Target, an EthD domain-containing protein from Actinomycetes: MAEAADHYLWLVQLDIPEELEAEFNHIYDTEHAPAIAKVPGVIEVQRYVLETPVAGMQKYATTYRVTSPDLPQTPAWIAASAKGQWKTKISPHVVNARLSMFRAMP

Starting nanobody, numbered sequentially along the chain: ELQLVESGGGLVQAGGSLTVSCAASGRPLSSYIMGWSRQAPGKERELVAVIEASGSALYADTVKGRFTISRDNAKNTLYLQMNSLKPEDTAMYYCAAIFFRNGYDFYWGQGTQVTVSG

Modelled complex:
Amino acid sequence: MAEAADHYLWLVQLDIPEELEAEFNHIYDTEHAPAIAKVPGVIEVQRYVLETPVAGMQKYATTYRVTSPDLPQTPAWIAASAKGQWKTKISPHVVNARLSMFRAMP
Amino acid sequence: ELQLVESGGGLVQAGGSLTVSCAASGRPLSSYIMGWSRQAPGKERELVAVIEASGSALYADTVKGRFTISRDNAKNTLYLQMNSLKPEDTAMYYCAAIFFRNGYDFYWGQGTQVTVSG
């Protein structure tokens, strides 16, 4: 039943200071991504690290396959993304963030 | 500096309606995603409605179809119209100015109590 109905890719690219990387990855994997994955309309969450360094390119990316282009602005997403240790320990130190919404092509 | 002051809470019978308001000063509401959260005793705070600068409104499933968020930019005021109220809507209601800077963050008001009886 995964019909070819429209879905979207929310792409989050970001950097974090080296001294915070271990904590960033731990909190992302154990709290942040799991909380967002529970938001109705999130189909899949996958984290990535840049395989080959490229000057100016963010080291980390996360893809969220979602059912609506508005999902990151819904109350459920905002609340899930803005709580816990991510909000207090990680979010203030994120740099070079780039956030893009793509529609799946037929 | 942004300041948010809620008002309009009170006691209302189940099935009734109530509008709460949030007066903002110091900065225009149009600079933020605005929202309403609520917190009942012993429960976590729940963000129930947001309105974007564009005017697009989005709701939590628990209130969709019953609550309407709106704003009046000339009065720098945010509203939440609550219809078909239920006892489980009883909570302290907080106005939120929501902004994105490497993640979502919030300015909160002091809250206004809504109590739904019977």

Every structure and binding outcome here is a computed prediction, and none comes from an experiment.

## Candidate 1: Tyr104

Problem: In the binder's CDR3 loop, Tyr104 hydrogen-bonds to the backbone of target Pro72 and rests against target Ile78. What happens with valine in place of Tyr104?

Solution: The candidate ranks worse than the starting design, which remains the running best. The model cannot place it reliably on the target. Valine is short and has no hydroxyl, so it probably loses both the reach and the hydrogen bond.

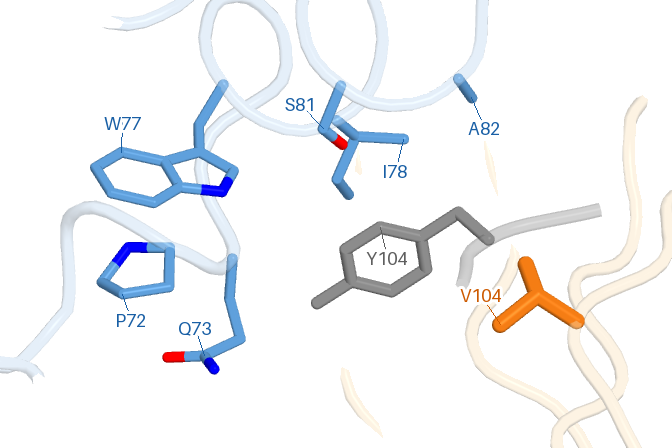
Valine (orange) in place of Tyr104 (gray) is laid onto the earlier pose, with target residues including Pro72 and Ile78 in blue. Only one of the repeated predictions is pictured each time, with dashes for its possible hydrogen bonds; only those that persist from model to model count as bonds in the text.

## Candidate 2: Gly103

Problem: The binder's neighboring Gly103 only grazes target Ser91. How does proline in place of Gly103 fare?

Solution: Predicted binding is weaker, so glycine stays. No dependable binding arrangement emerges. Proline restricts the backbone and may prevent a turn that CDR3 needs.

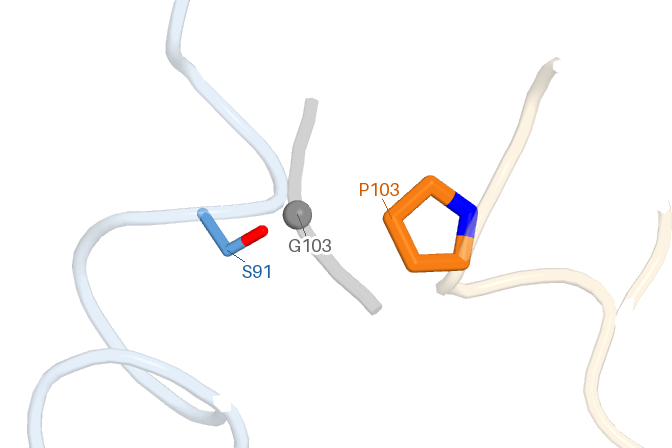
Proline in place of Gly103 is overlaid on the earlier pose beside target Ser91.

## Candidate 3: Asn102

Problem: Asn102 in CDR3 makes a backbone hydrogen bond to target Ser91. It also touches target Val94 and hydrogen-bonds to that residue's backbone. What should we expect from glycine in place of Asn102?

Solution: This candidate ranks far better and becomes the running best. The old contacts give way to a backbone hydrogen bond from Gly102 to target Trp86, and Ile33 in CDR1 now meets target Gln73. Glycine's small size and backbone freedom probably let the loop settle more comfortably, which can be worth more than a side chain's contacts.

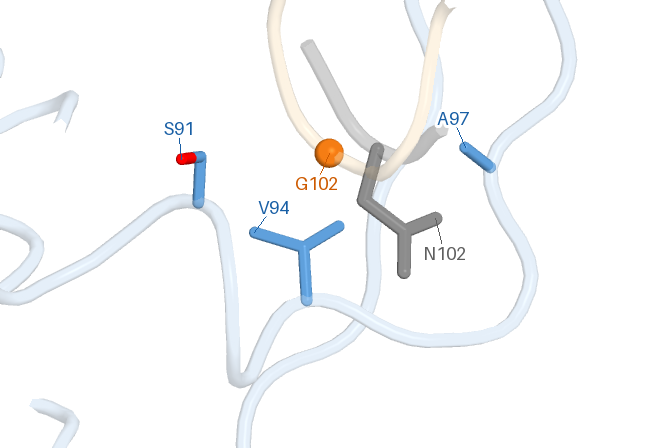
Glycine in place of Asn102 is shown with target Ser91, Val94 and Ala97.

## Candidate 4: Phe106

Problem: Phe106 in CDR3 lies against Ile78 and Ala82 on a target helix. Tyrosine in place of Phe106 adds a hydroxyl to the ring. What follows?

Solution: Predicted binding is far weaker, and phenylalanine is kept. Tyrosine touches the same residues, but binder Ile33 loses target Gln73. Those contacts hardly explain so large a drop, though burying a hydroxyl against a nonpolar patch may be costly.

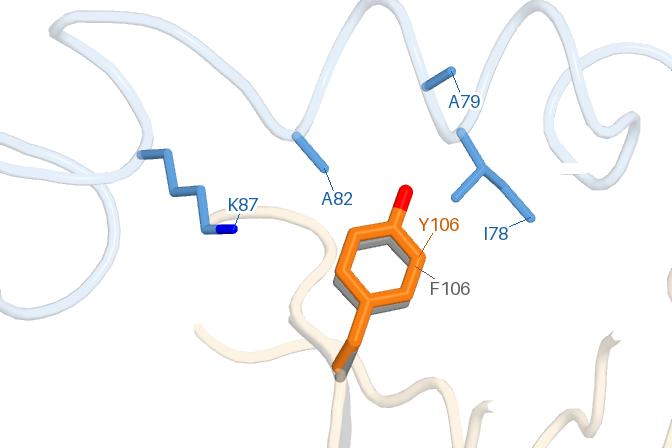
Tyrosine in place of Phe106 appears with target Ile78, Ala79, Ala82 and Lys87.

## Candidate 5: Gly102

Problem: The binder's Gly102 bonds through its backbone to target Trp86. What does a hydrophobic side chain do here, with isoleucine in place of Gly102?

Solution: By the model, the candidate is far less likely to bind, so the substitution is dropped. Its position on the target is uncertain. A branched side chain may crowd the site or resist the bend that glycine allows.

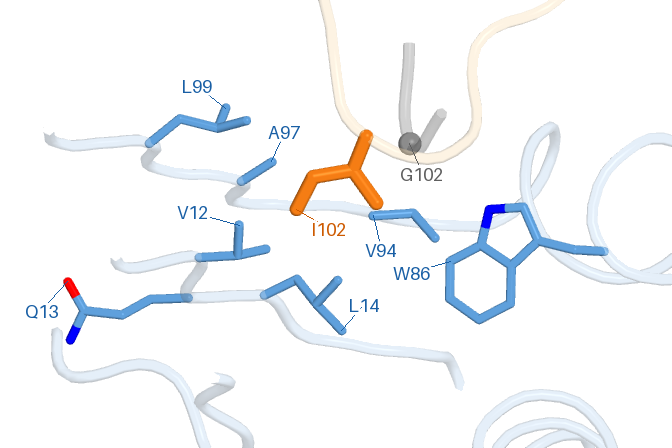
Isoleucine in place of Gly102 is drawn among target residues including Leu14, Trp86, Val94 and Leu99.

## Candidate 6: Val50 and Tyr59

Problem: In CDR2, Val50 sits against target Pro75, which Tyr59 only brushes. How does the binder respond to tryptophan in place of Val50 and leucine in place of Tyr59?

Solution: It ranks far worse, and neither substitution is kept. The model finds no convincing complex. Tryptophan could be too large for the space by target Pro75, but its effect cannot be separated from the leucine's.

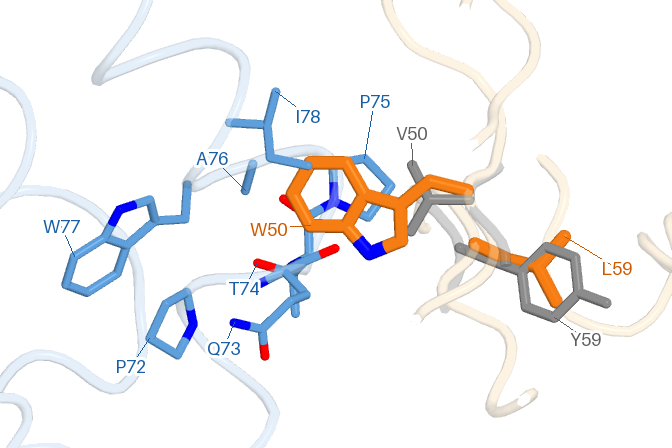
Tryptophan in place of Val50 and leucine in place of Tyr59 are laid onto the earlier pose along target Pro72 to Ile78.

## Candidate 7: Tyr59 and Arg101

Problem: Binder Tyr59 has only glancing contact with target Pro75, as does Arg101 in CDR3 with target Ser91. What comes of valine in place of Tyr59 with asparagine in place of Arg101?

Solution: Predicted binding is much weaker, and the running best stands. There is no trustworthy placement to inspect, and the faint original contacts do not explain the result. Either residue might help support the shape of its loop.

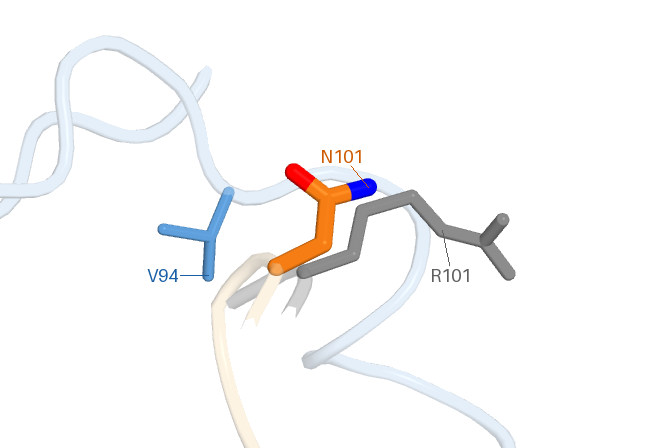
Asparagine in place of Arg101 is shown near target Val94.

## Candidate 8: Tyr104

Problem: Binder Tyr104 still bonds to the target's Pro72 backbone and leans on its Ile78. How does a larger aromatic compare, with tryptophan in place of Tyr104?

Solution: The candidate ranks worse, so tyrosine stays. Tryptophan contacts target Gln73 and Ile78, but the bond to Pro72 is gone, and binder Ile33 parts from Gln73. The added ring surface apparently does not repay these losses.

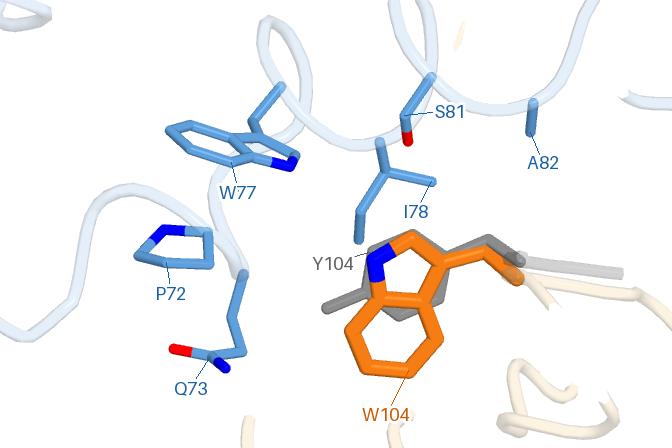
Tryptophan in place of Tyr104 appears with target residues including Pro72, Gln73 and Ile78.

## Candidate 9: Gly102

Problem: Consider a negative charge where the binder's backbone hydrogen-bonds to target Trp86. What is the effect of glutamate in place of Gly102?

Solution: Binding becomes far less likely by the model, and glycine is retained. No clear docking arrangement results. Since glutamate and isoleucine differ so much yet both fare badly, the likely issue is space or backbone shape.

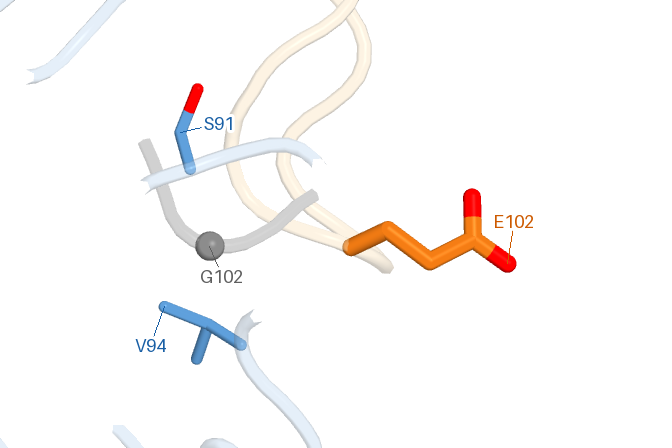
Glutamate in place of Gly102 is superimposed on the earlier pose near target Ser91 and Val94.

## Candidate 10: Tyr104

Problem: Methionine in place of Tyr104 puts a flexible, nonpolar chain where the binder meets target Pro72 and Ile78. Where does this candidate rank?

Solution: It ranks far worse and is set aside. The model leaves its contacts unresolved. Hydrophobic character alone seems insufficient without tyrosine's rigid ring and hydroxyl.

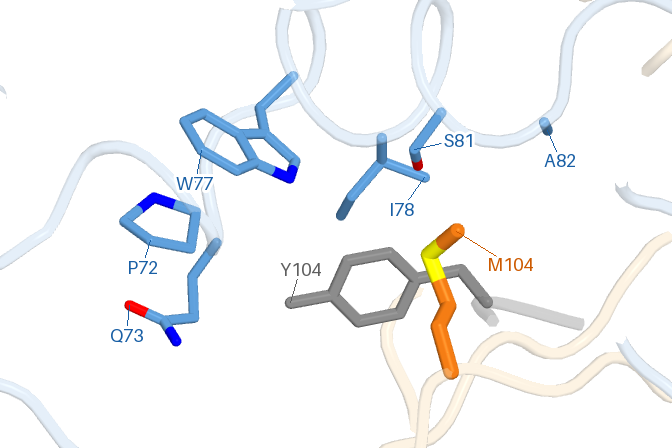
Methionine in place of Tyr104 is drawn with target residues including Pro72, Trp77 and Ile78.

## Candidate 11: Leu58

Problem: Leu58 in CDR2 lies across target Asp70, Gln73 and Thr74. What changes with the small, polar serine in place of Leu58?

Solution: Predicted binding is about the same, and the running best keeps leucine. Serine retains only the Thr74 contact. Elsewhere, binder Val50 gains target Ile78 while binder Ile33 loses target Gln73. These shifts may offset each other, or leucine may contribute little on this polar patch.

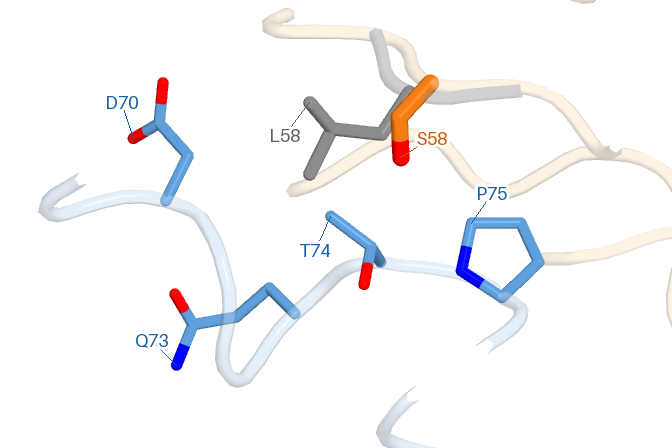
Serine in place of Leu58 is shown with target Asp70, Gln73, Thr74 and Pro75.

## Candidate 12: Val50 and Phe106

Problem: Binder Val50 touches target Pro75, and binder Phe106 covers target Ile78 and Ala82. What do we get with tryptophan in place of Val50 and aspartate in place of Phe106?

Solution: We get far weaker predicted binding, and neither substitution goes forward. The binder finds no settled position. A charge against a nonpolar patch is plausibly costly, as is bulk by Pro75, but neither is tested alone.

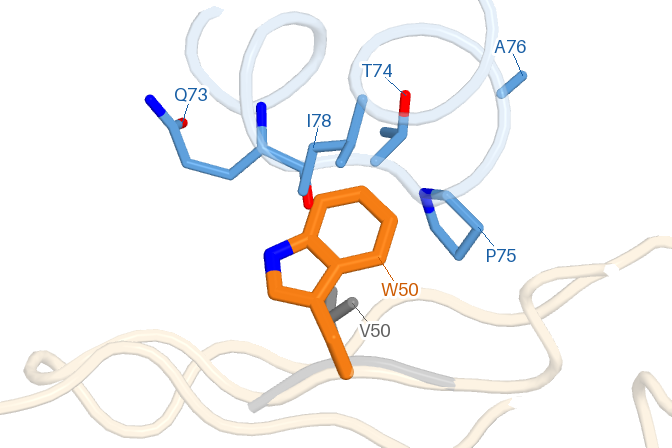
Tryptophan in place of Val50 is laid onto the earlier pose near target residues including Pro75 and Ile78.

## Candidate 13: Arg101 and Tyr104

Problem: Binder Arg101 skims target Ser91, while binder Tyr104 engages target Pro72 and Ile78. How does asparagine in place of Arg101 fare alongside histidine in place of Tyr104?

Solution: The pair ranks far worse, leaving the running best unchanged. The modelled complex is too uncertain to read. Histidine may be too short to reach the Pro72 backbone, although the asparagine, also present in candidate 7, could share the responsibility.

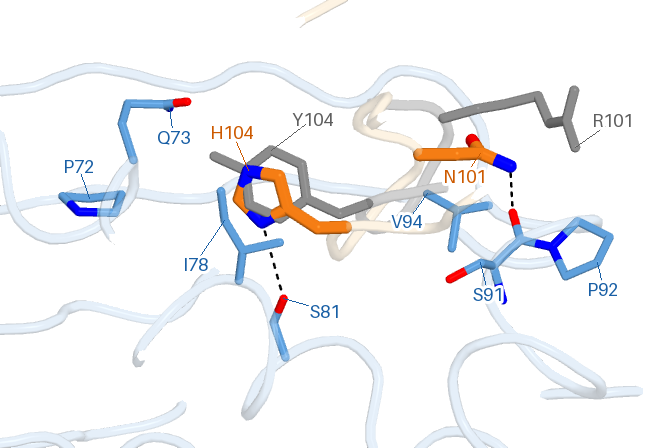
Histidine in place of Tyr104 and asparagine in place of Arg101 appear with target residues including Pro72, Ile78, Ser91 and Val94.

## Candidate 14: Ala53 and Phe100

Problem: Ala53 in CDR2 has no lasting contact with the target, and Phe100 in CDR3 rests on Leu99 of a target strand. What happens with isoleucine in place of Ala53 and tryptophan in place of Phe100?

Solution: Predicted binding is stronger, and both substitutions enter the running best. Trp100 reaches target Ala97 as well as Leu99, while Ile53 still makes no consistent contact. The broader ring may cover more nonpolar surface, but the gain cannot be assigned to either substitution alone.

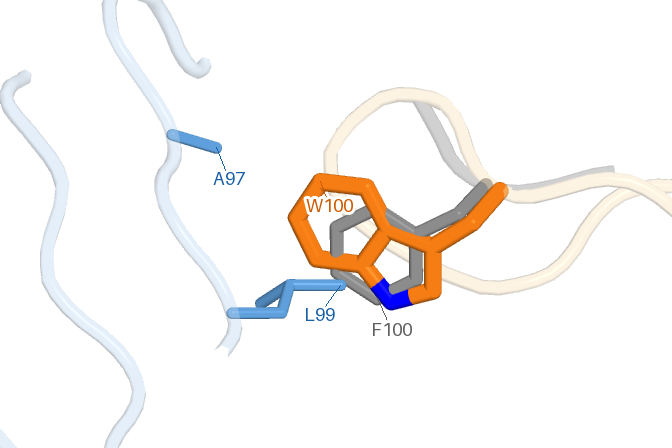
Tryptophan in place of Phe100 is shown beside target Ala97 and Leu99.

## Candidate 15: Tyr104

Problem: Binder Tyr104 offers a hydroxyl to the target's Pro72 backbone and also touches its Ile78. Threonine carries a hydroxyl too, so what follows from threonine in place of Tyr104?

Solution: The model rates this candidate far less likely to bind, and tyrosine remains. No reliable interface is predicted. Threonine's hydroxyl probably sits too close to the main chain to span the gap.

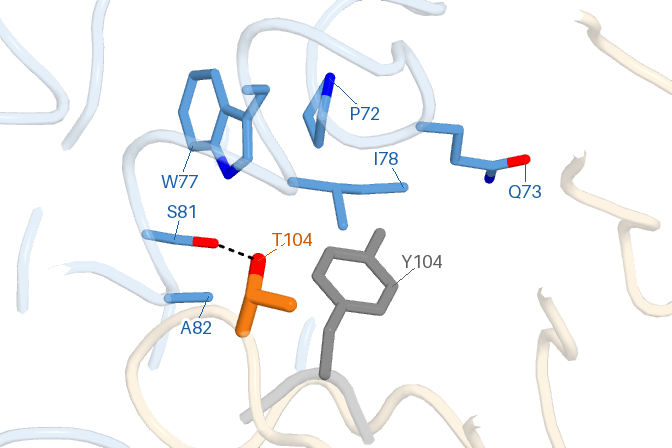
Threonine in place of Tyr104 is drawn with target residues including Pro72, Ile78 and Ser81.

## Candidate 16: Glu52

Problem: Glu52 in CDR2 touches target Gln73 and lies near target Asp70, which is also negatively charged. How does threonine in place of Glu52 compare?

Solution: It ranks better and becomes the running best. Thr52 preserves the Gln73 contact without carrying a charge, so relief of repulsion from Asp70 is the likely reason.

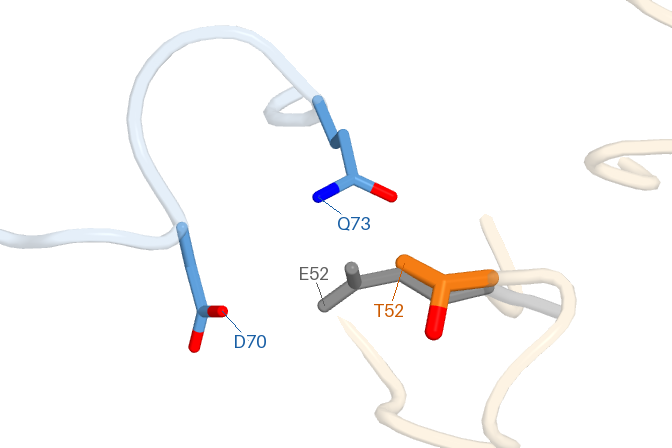
Threonine in place of Glu52 appears next to target Asp70 and Gln73.

## Candidate 17: Leu58 and Phe106

Problem: Binder Leu58 contacts target Asp70, Gln73 and Thr74, and binder Phe106 contacts target Ile78 and Ala82. What results from asparagine in place of Leu58 with leucine in place of Phe106?

Solution: Predicted binding is weaker, so neither is adopted. Asn58 hydrogen-bonds to the backbone of target Gln73 and touches Thr74, but Leu106 scarcely reaches Ile78 and Ala82. Binder Val50 gains contact with target Ile78, and binder Tyr104 nestles against target Pro72 and Trp77. Losing the phenylalanine ring may outweigh these additions, though the paired substitutions leave that uncertain.

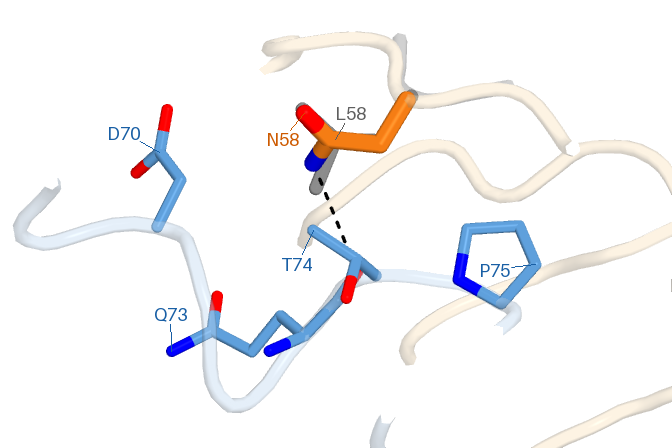
Asparagine in place of Leu58 is shown with target Asp70, Gln73, Thr74 and Pro75.

## What the target wants

The overall best is candidate 16, which ranks far better than the start and has a confidently predicted interface. It carries threonine in place of Glu52, isoleucine in place of Ala53, tryptophan in place of Phe100 and glycine in place of Asn102.

Its sequence: ELQLVESGGGLVQAGGSLTVSCAASGRPLSSYIMGWSRQAPGKERELVAVITISGSALYADTVKGRFTISRDNAKNTLYLQMNSLKPEDTAMYYCAAIFWRGGYDFYWGQGTQVTVSG

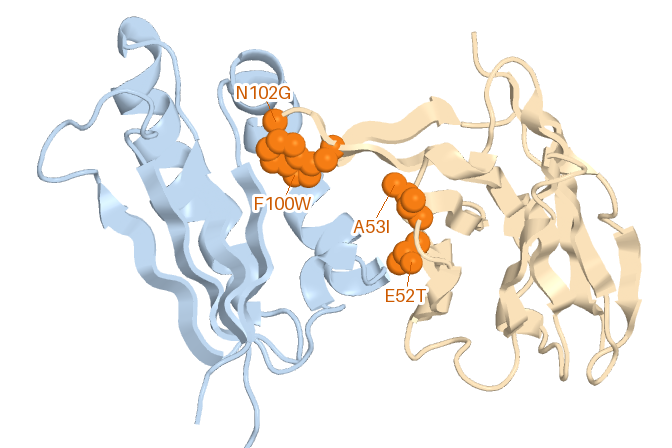
The whole final complex shows the target in pale blue and the binder in pale orange, with side chains that differ from the start as orange spheres.

In CDR3, the predictions favor glycine at 102, whose backbone bonds to target Trp86, and tyrosine at 104, which reaches the target's Pro72 backbone while resting on its Ile78. They favor phenylalanine at 106 against the nonpolar target residues Ile78 and Ala82. Tryptophan at 100, spanning target Ala97 and Leu99, is favored in company with isoleucine at 53.

In CDR2, they favor neutral threonine over glutamate at 52, near target Asp70, while position 58 accepts leucine or serine about equally. Binder Val50 stays against target Pro75. Other modelled contacts go untested by substitution: binder Ile33 with target Gln73, framework Leu47 with target Pro75 and Ile78, binder Ile98 with target Ile78, and a salt bridge from binder Asp105 to target Lys87.

The predictions argue against added bulk at binder position 102, proline at 103, every replacement tried at 104 and added polarity at 106. Tryptophan at 50, leucine or valine at 59, asparagine at 101 and leucine at 106 also look unfavorable, although each appears only alongside another substitution.